# Mutating a minibinder against a MarR family regulator

Our target was a MarR family winged helix-turn-helix transcriptional regulator from Nocardioidaceae. The site combined a largely hydrophobic patch between helices with a polar rim of loops and strands.

The target sequence: MTSMTAFTQTPAWTLATALGRYEQTRREVEVASTLGRAELRLMWLLAQGDPMTLRDVADHLGLEQSTVNRQVNTALEAGLVRRFRAPGCSVYQIEVTEHGAQLFSEDAAWNLGLLDKALAALPPEQRITFPALLSEFVEAYAHALTSSHPAGQVSTRP

The starting minibinder, 92 residues long: MREVLEELAREPPSSPGMARLQRNIIADALELERAPPGESEAVIKELSSHVARYKAPLIVFALTGRLPPERFERLVEILERIKEFIEEKRRE

A model of the two together, with the target as the first chain:
């Protein structure tokens, strides 16, 4: 609690607040999507194009097997994915269908459209600058996390 | 069409799954070129399926920064030309 008050007047506080509001809106966007939140997580994983077993999916999503079984069954029933066995393989694998790929593509385009509309509220010159700075920040944030873990690495060398 | 497929073949895939779909598209398109008129329905269906499914990894790798915008645009153009070829063969 006391350590937080050191930040209330800093740009880090402003940023944390904006990101919190962004995350709330992002969840609302997921609710409005034709694909549900669970289906979107599954689709982002499988859309990389590599077929996966139920165990692979559970491991990647960090979910219990019963939860994965339910989510995959829902996706199968919706025609987003299909189950098959590769030649010489005794276990079933899951991959995205044509229909699943089409809906995934439409959802991605819809989300890009929302981002584009939001950027249009910025002054024209900032519409390019803001995404570029955000991209740099995201890289730096990931690096800050890695550098805060053990090993005491020297963090800077240009 | 051969030029388009050569362009596709030169694009390095970002994953094994993407590589498989890329190879399947090339093989299907070559088979479609050879198919007699009126005997192309099965190949058209296979090619259309692989083209439609290829869009998913393309989007994932583009939006995660693993596929530069210039390559994404080039791959989209290649897919559009293959889709036009499919439509030409459908009319034969």
């Amino acid at each position: 609690m006391t350590s937080m008050t050191a930040f209330t007047q800093t740009p880090a506080w402003t940023l944390a607040t904006a990101l919190g509001r962004y995350e709330q809106t992002r969840r609302e966007v997921e609710v409005a999507s034709t694909l549900g939140r669970a289906e979107l997580r599954l689709m982002w994983l499988l859309a990389q194009g590599d077929p996966m077993t139920l165990r692979d999916v559970a491991d990647h999503l960090g979910l219990e097997q019963s939860t994965v079984n339910r989510q995959v069954n829902t996706a199968l029933e919706a025609g987003l994915v299909r189950r098959f066995r590769a030649p010489g393989c005794s276990v079933y694998q899951i991959e995205v269908t044509e229909h699943g790929a089409q809906l995934f593509s439409e959802d991605a385009a819809w989300n890009l459209g929302l981002l584009d509309k939001a950027l249009a509220a910025l002054p024209p010159e900032q519409r390019i600058t803001f995404p570029a700075l955000l991209s740099e920040f995201v890289e730096a944030y990931a690096h800050a996390l890695t550098s805060s873990h053990p090993a005491g690495q020297v963090s800077t060398r240009p | 069409m051969r030029e388009v497929l050569e362009e596709l073949a030169r694009e390095p895939p970002s994953s094994p799954g993407m590589a498989r779909l890329q190879r399947n598209i090339i093989a299907d398109a070559l088979e479609l070129e050879r198919a007699p008129p009126g005997e192309s329905e099965a190949v058209i269906k296979e090619l259309s399926s692989h083209v439609a499914r290829y869009k998913a990894p393309l989007i994932v790798f583009a939006l995660t920064g693993r596929l530069p915008p210039e390559r994404f645009e080039r791959l989209v153009e290649i897919l559009e030309r293959i889709k036009e070829f499919i439509e030409e063969k459908r009319r034969e």

The binder's third helix lay across target Trp44, Ala47, Gln48 and Phe104 and reached the acidic Glu95 and Glu98. The start of its second helix met the target loop carrying Asp50.

All the structures and outcomes here came from computational prediction, and real binding may differ. A script made each set of mutations on the best binder so far, which I'll call the template.

## Leucine 63 to valine

We began by shortening binder Leu63, which rested against target Trp44 and Leu112. What valine did, basically, was reduce predicted binding, so leucine stayed. Val63 still touched Trp44 but lost Leu112, although binder Ile59 picked up target Ala108. Leucine's extra reach probably let it span the patch.

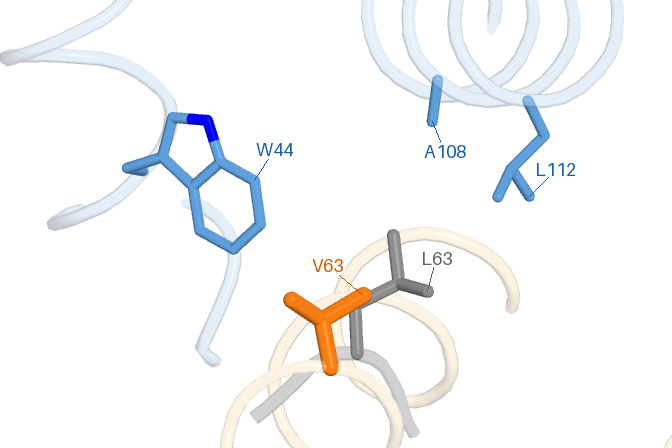
Leucine 63 to valine, with the old side chain gray, the new one orange, and target Trp44, Ala108 and Leu112 blue. Each close-up shows one of several predicted models, with close polar atoms joined by dashes; the text goes by what most predictions agree on, which may be fewer bonds.

## Arginine 53 to histidine

Binder Arg53 formed a salt bridge with target Glu95 and leaned on Thr97 and Glu98, close to the target's positive Arg82. Histidine versus the template: weaker in the prediction, and not kept. His53 hydrogen-bonded to the backbone of target Val96 and Glu98, but the salt bridge was gone. That charge pair was apparently worth the nearby repulsion.

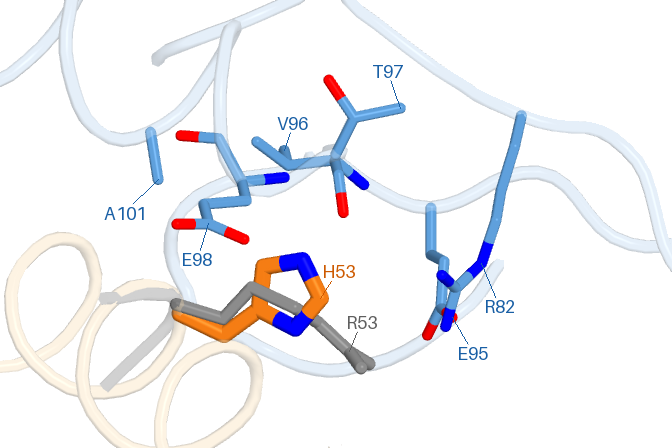
Arginine 53 to histidine, beside target Arg82, Glu95, Val96 and Glu98.

## Proline 13 to alanine, serine 14 to valine, valine 60 to tyrosine

Binder Pro13 and Ser14 sat in a loop without steady target contacts, while Val60 touched target Trp44, Ala47, Gln48 and Phe104. On evaluation, this design was predicted to bind more strongly, and it became the template. Tyr60 gave up Phe104 but added a hydrogen bond to Gln48; the loop positions stayed unengaged. A ring with a polar tip plausibly suited this partly polar surface, though no single mutation could take the credit.

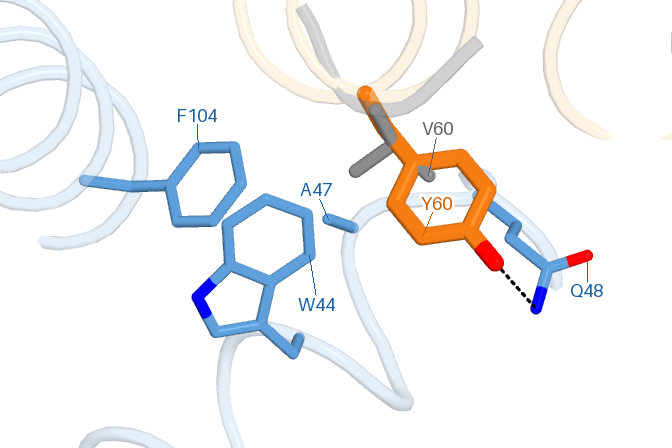
Valine 60 to tyrosine, among target Trp44, Ala47, Gln48 and Phe104.

## Histidine 50 to arginine

Binder His50, on the third helix, had no steady partner on the target. What arginine did there was cut predicted binding sharply, and it was dropped. Arg50 found no partner either, but the interface shifted. Binder Ile59 and Tyr60 gained hydrophobic contacts, while hydrogen bonds from binder Gly17 to target Asp50 and binder Lys55 to target Gln102 disappeared. The damage was presumably indirect.

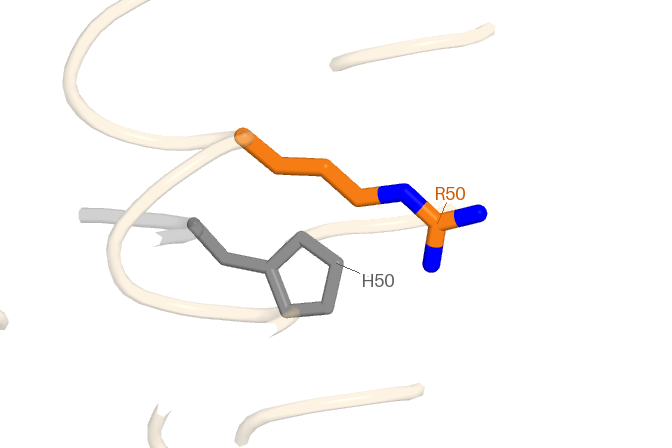
Histidine 50 to arginine, with no target residue near enough to draw.

## Serine 15 to glutamine, arginine 53 to methionine, alanine 56 to valine

In this template, binder Ser15 and Arg53 hydrogen-bonded to the target backbone at Gln48 and Val96, respectively. Arg53 also paired with target Glu95, and binder Ala56 touched target Ala47. This trio versus the template: weaker, as modelled, so it was set aside. Val56 reached target Ala101 and Phe104, but Gln15 and Met53 only grazed the surface. The added packing probably could not repay the lost polar interactions.

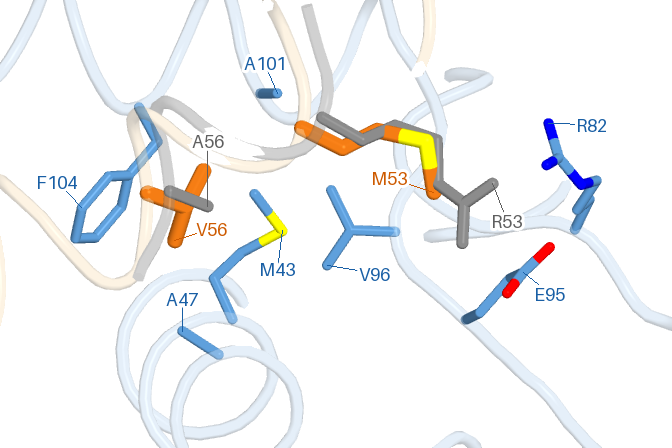
Arginine 53 to methionine and alanine 56 to valine, near target Ala47, Glu95, Ala101 and Phe104.

## Isoleucine 59 to valine

Binder Ile59 lay against target Phe104 and Ser105. Evaluated with valine there, the binder was expected to hold about as strongly as the template, which stayed in place. Val59 kept the same partners, suggesting that isoleucine's extra methyl group contributed little.

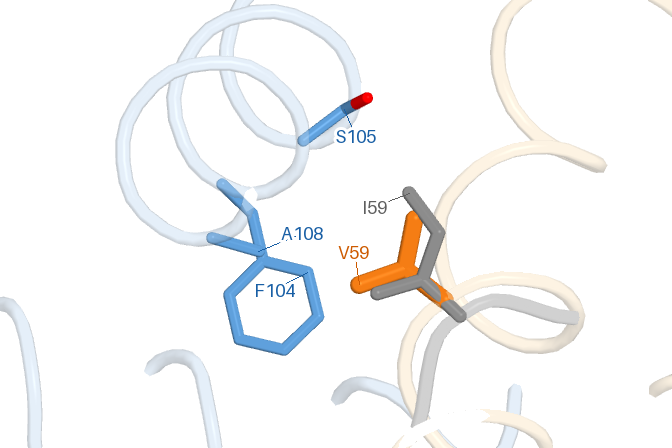
Isoleucine 59 to valine, beside target Phe104, Ser105 and Ala108.

## Glycine 17 to serine, arginine 20 to lysine, serine 49 to lysine

Binder Gly17 and Arg20 both held target Asp50, through a backbone hydrogen bond and a salt bridge, while binder Ser49 brushed target Glu98. What these mutations did together was greatly reduce predicted binding, and none was kept. The binder could no longer be placed reliably, so there were no trustworthy contacts to explain why.

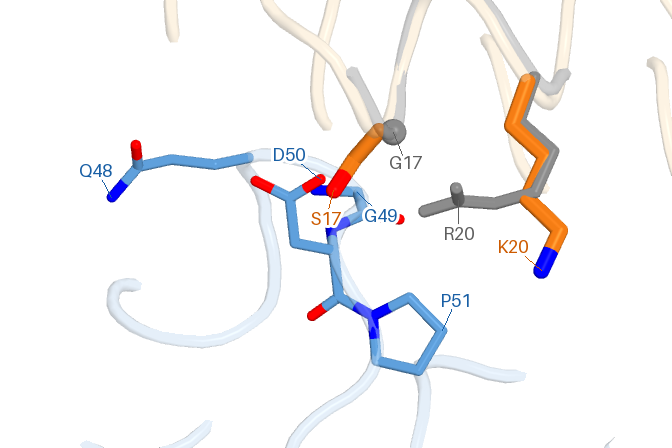
Glycine 17 to serine and arginine 20 to lysine, laid onto the template's pose near target Gln48, Gly49, Asp50 and Pro51.

## Glycine 17 to lysine

Next, binder Gly17, the backbone partner of target Asp50, changed alone. Lysine versus the template: far weaker by prediction, so glycine remained. Lys17 hydrogen-bonded to the backbone of target Gly49 instead, and binder Ser15 and Arg53 lost their bonds to the target backbone. A positive charge might seem suited to an aspartate, but having no side chain probably allowed a closer approach.

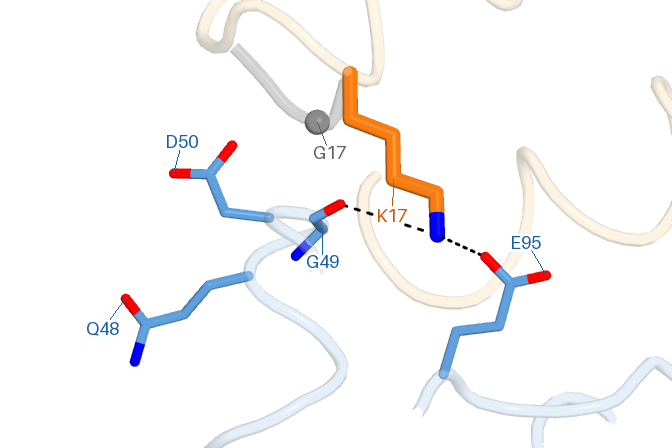
Glycine 17 to lysine, near target Gln48, Gly49, Asp50 and Glu95.

## Proline 57 to alanine

Binder Pro57 sat within the third helix, against target Gln48. When alanine was evaluated, the computed binding was stronger, and this design became the template.

Ala57 kept the Gln48 contact and made a backbone-to-backbone hydrogen bond with target Ala47. Proline lacks an amide hydrogen, so restoring one may have enabled that bond, with alanine small enough to fit. Binder Ala56 moved from target Ala47 to Phe104. The gain came even though binder Ser15 and Lys55 lost their hydrogen bonds to the target.

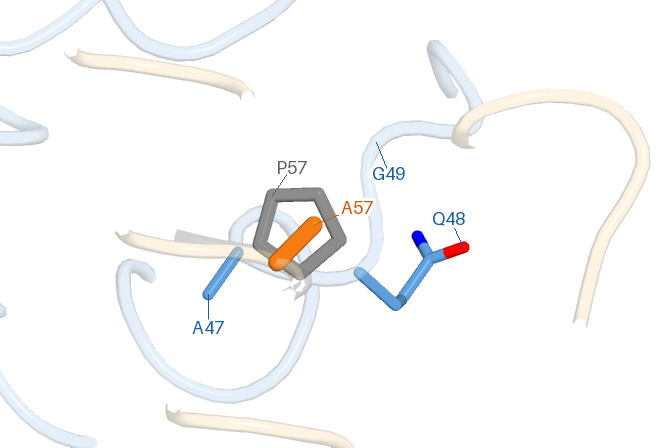
Proline 57 to alanine, beside target Ala47, Gln48 and Gly49.

## Arginine 20 to lysine, alanine 57 to leucine, isoleucine 59 to methionine

By now binder Arg20 only skimmed the target's Asp50 loop. Binder Ala57 held target Ala47 and Gln48, and Ile59 met target Phe104 and Ser105. What this combination did was lower expected binding steeply, and it was discarded. Lys20 had no steady contact, Leu57 lost the backbone bond, and Met59 traded Phe104 for target Ala108. Binder Ala56 lost Phe104 too, so the added bulk may have displaced the helix.

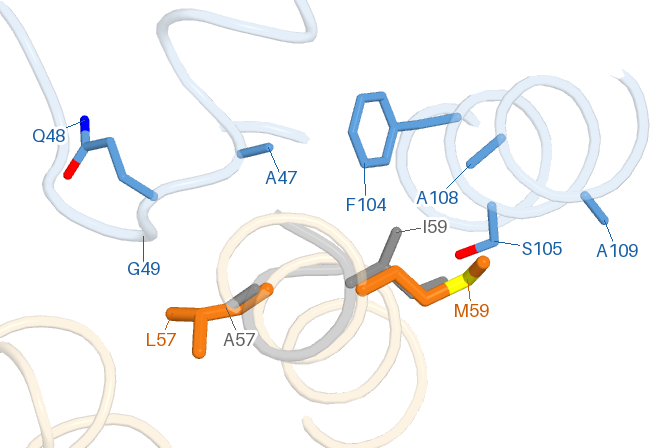
Alanine 57 to leucine and isoleucine 59 to methionine, near target Ala47, Gln48, Phe104 and Ala108.

## Proline 16 to lysine

Binder Pro16, at the start of the second helix, made only glancing contact with target Asp50. Lysine versus the template: roughly equivalent in predicted binding, so the template stood. Lys16 also just brushed Asp50, and the opposite charges apparently never formed a useful pair.

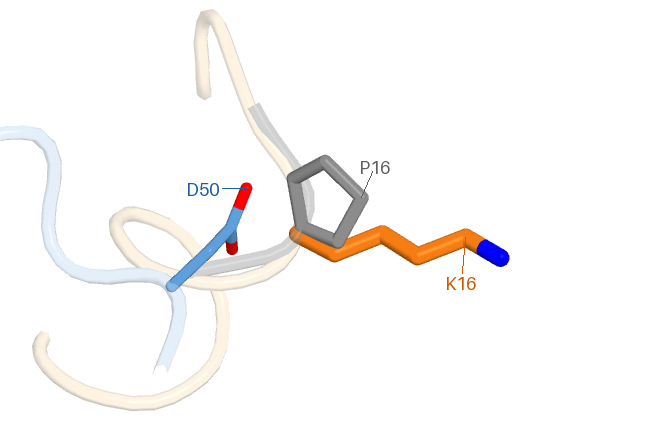
Proline 16 to lysine, beside target Asp50.

## Glutamine 22 to lysine, glutamate 33 to leucine, tyrosine 60 to valine

Binder Gln22 and Glu33 had no lasting target contacts, whereas Tyr60 covered target Trp44, Ala47 and Gln48. Once evaluated, this design was predicted to bind about as well as the template, and it was not adopted. Lys22 and Leu33 stayed unengaged, Val60 exchanged Ala47 for target Phe104, and binder Ser15 regained its bond to Gln48. So tyrosine seemed dispensable here, unless the accompanying mutations masked its loss.

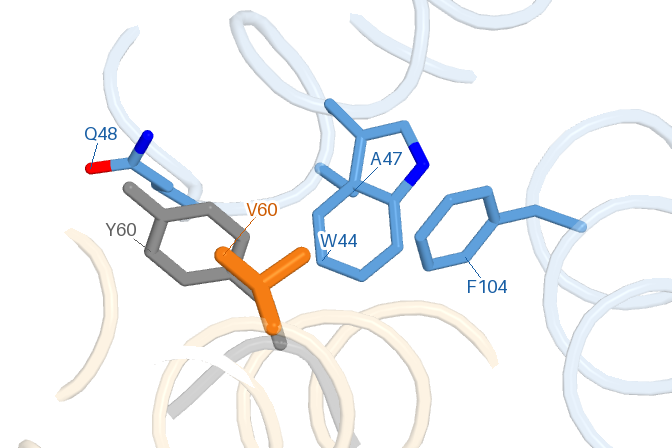
Tyrosine 60 to valine, among target Trp44, Ala47, Gln48 and Phe104.

## Glycine 17 to arginine

Binder Gly17 still offered its backbone to target Asp50. What arginine did, basically, was weaken modelled binding, and glycine was retained. Arg17 lay against target Gly49 and Asp50 without that hydrogen bond, and binder Arg53 and Ala57 lost their bonds to the target backbone. As with lysine, a long side chain seemed to disturb the fit well beyond its own position.

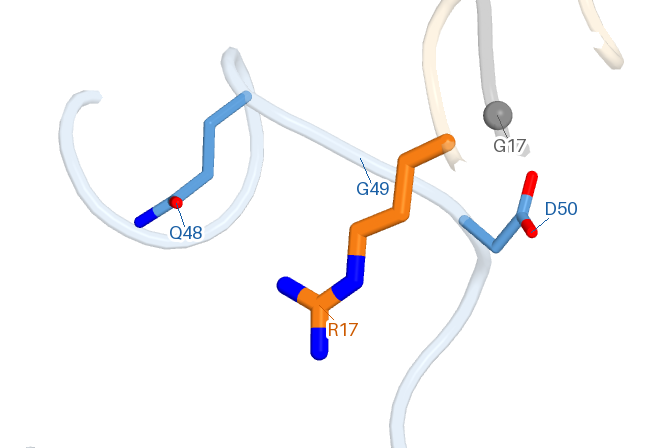
Glycine 17 to arginine, beside target Gln48, Gly49 and Asp50.

## Methionine 18 to threonine, arginine 53 to threonine, leucine 63 to valine

Binder Met18 grazed target Gln48, Arg53 engaged target Glu95, Val96, Thr97 and Ala101, and Leu63 spanned target Trp44 and Leu112. These mutations versus the template: much weaker, as computed, and not carried forward. Thr18 still grazed Gln48, but Thr53 merely touched Val96, Val63 again lost Leu112, and binder Tyr60 left target Ala47. Losing both the salt bridge and hydrophobic reach likely compounded the cost.

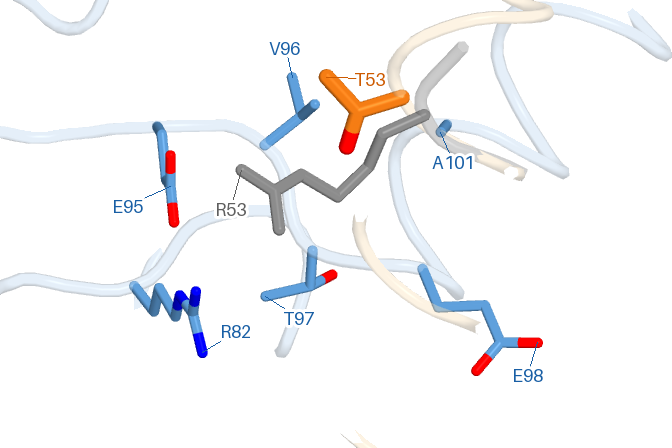
Arginine 53 to threonine, near target Arg82, Glu95, Val96 and Thr97.

## Methionine 18 to serine, alanine 56 to tryptophan, phenylalanine 61 to asparagine

Binder Ala56 nestled against target Ala101 and Phe104. Binder Phe61 rested on target Gln48, which Met18 only brushed. Evaluation gave a binder expected to hold far more weakly, leaving the template unchanged.

Ser18 remained marginal and Asn61 lost contact. Trp56 added target Trp44 and Ala47, plus a hydrogen bond to the backbone of target Met43. Yet binder Gly17 and Ala57 lost their backbone bonds, and Ile59 left Phe104. The large ring may have wedged the surfaces apart, though losing the phenylalanine could also have mattered.

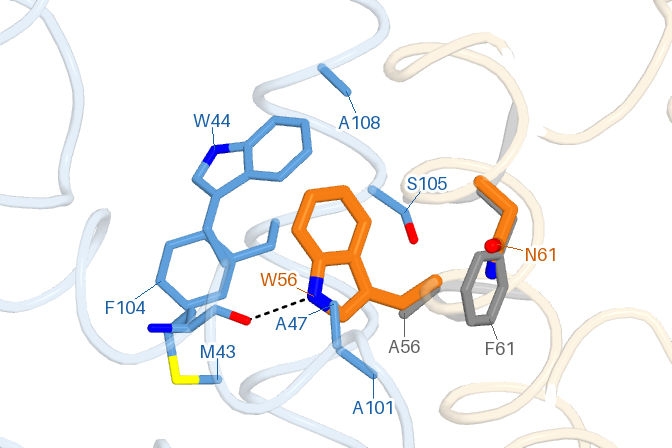
Alanine 56 to tryptophan and phenylalanine 61 to asparagine, with target Met43, Trp44, Ala47, Ala101 and Phe104.

## Arginine 53 to glycine, alanine 57 to isoleucine, isoleucine 59 to valine

Binder Arg53 paired with target Glu95, Ala57 bonded to target Ala47, and Ile59 touched target Phe104 and Ser105. What these mutations did was reduce predicted binding drastically, and they were dropped. No dependable arrangement of the complex emerged, so contacts offered no explanation. Since Val59 alone had been tolerated, the other mutations were the likelier causes.

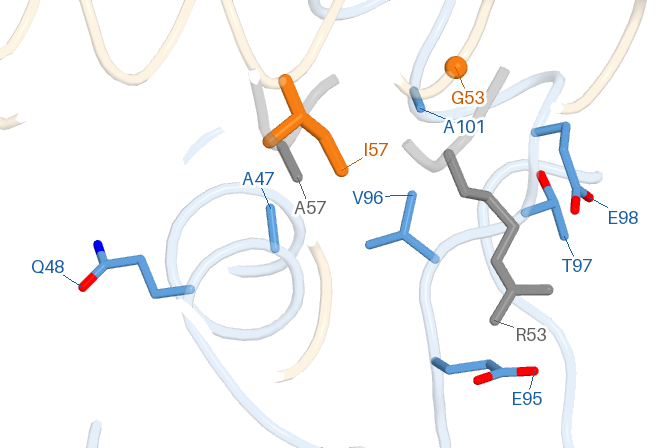
Arginine 53 to glycine and alanine 57 to isoleucine, with target Ala47, Gln48, Glu95 and Val96.

## Arginine 53 to glycine, alanine 57 to serine, tyrosine 60 to phenylalanine

Again binder Arg53 and Ala57 started out bonded to target Glu95 and Ala47, with Tyr60 over target Trp44, Ala47 and Gln48. This design versus the template: weaker in the prediction, and not kept. Ser57 preserved the backbone bond but lost Gln48, and Phe60 kept tyrosine's partners. Gly53 scarcely reached target Ala101, making the missing arginine the most plausible cause.

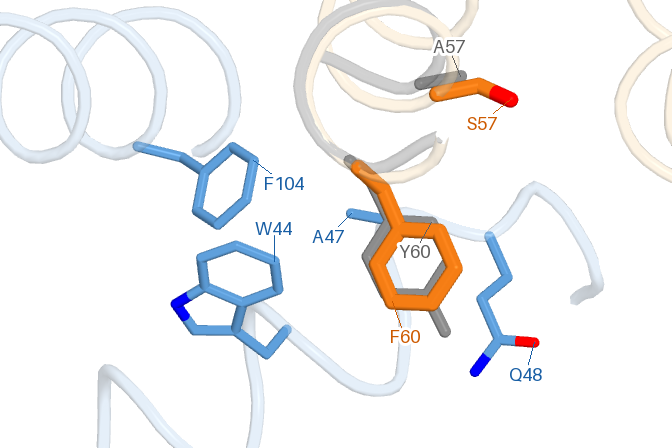
Alanine 57 to serine and tyrosine 60 to phenylalanine, among target Trp44, Ala47, Gln48 and Phe104.

## The mutations carried forward

The best design combined proline 13 to alanine, serine 14 to valine, proline 57 to alanine and valine 60 to tyrosine. It was predicted to bind far better than the starting binder, with a confidently modelled interface.

Its sequence: MREVLEELAREPAVSPGMARLQRNIIADALELERAPPGESEAVIKELSSHVARYKAALIYFALTGRLPPERFERLVEILERIKEFIEEKRRE

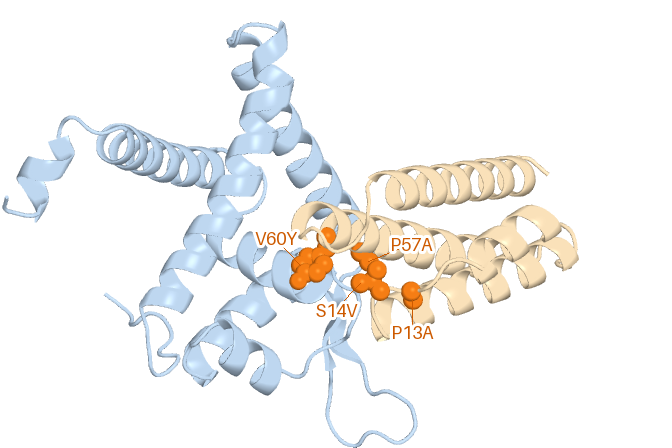
The whole final complex, with the target pale blue, the binder pale orange and the mutated side chains as orange spheres.

So what did this target want? The predictions favored small binder residues where the chains came close: Gly17 at target Asp50, Ala57 at target Ala47, and probably Ala56 against target Ala101 and Phe104. They favored reach elsewhere, with binder Arg53 pairing with target Glu95 and binder Leu63 spanning target Trp44 and Leu112.

Between those anchors, they allowed some choice of hydrophobic side chain. Isoleucine or valine served at binder position 59, and tyrosine or, alongside other mutations, valine at 60. Binder Phe61 stayed against target Gln48, though it was never changed alone.

The predictions argued against long side chains at binder position 17, replacing Arg53, shortening Leu63, proline at 57 and arginine at 50. Bulk at 56 or 57 also looked costly, although it came only in combinations. Above all, they favored preserving the close backbone fit and the Glu95 salt bridge over adding contacts at their expense.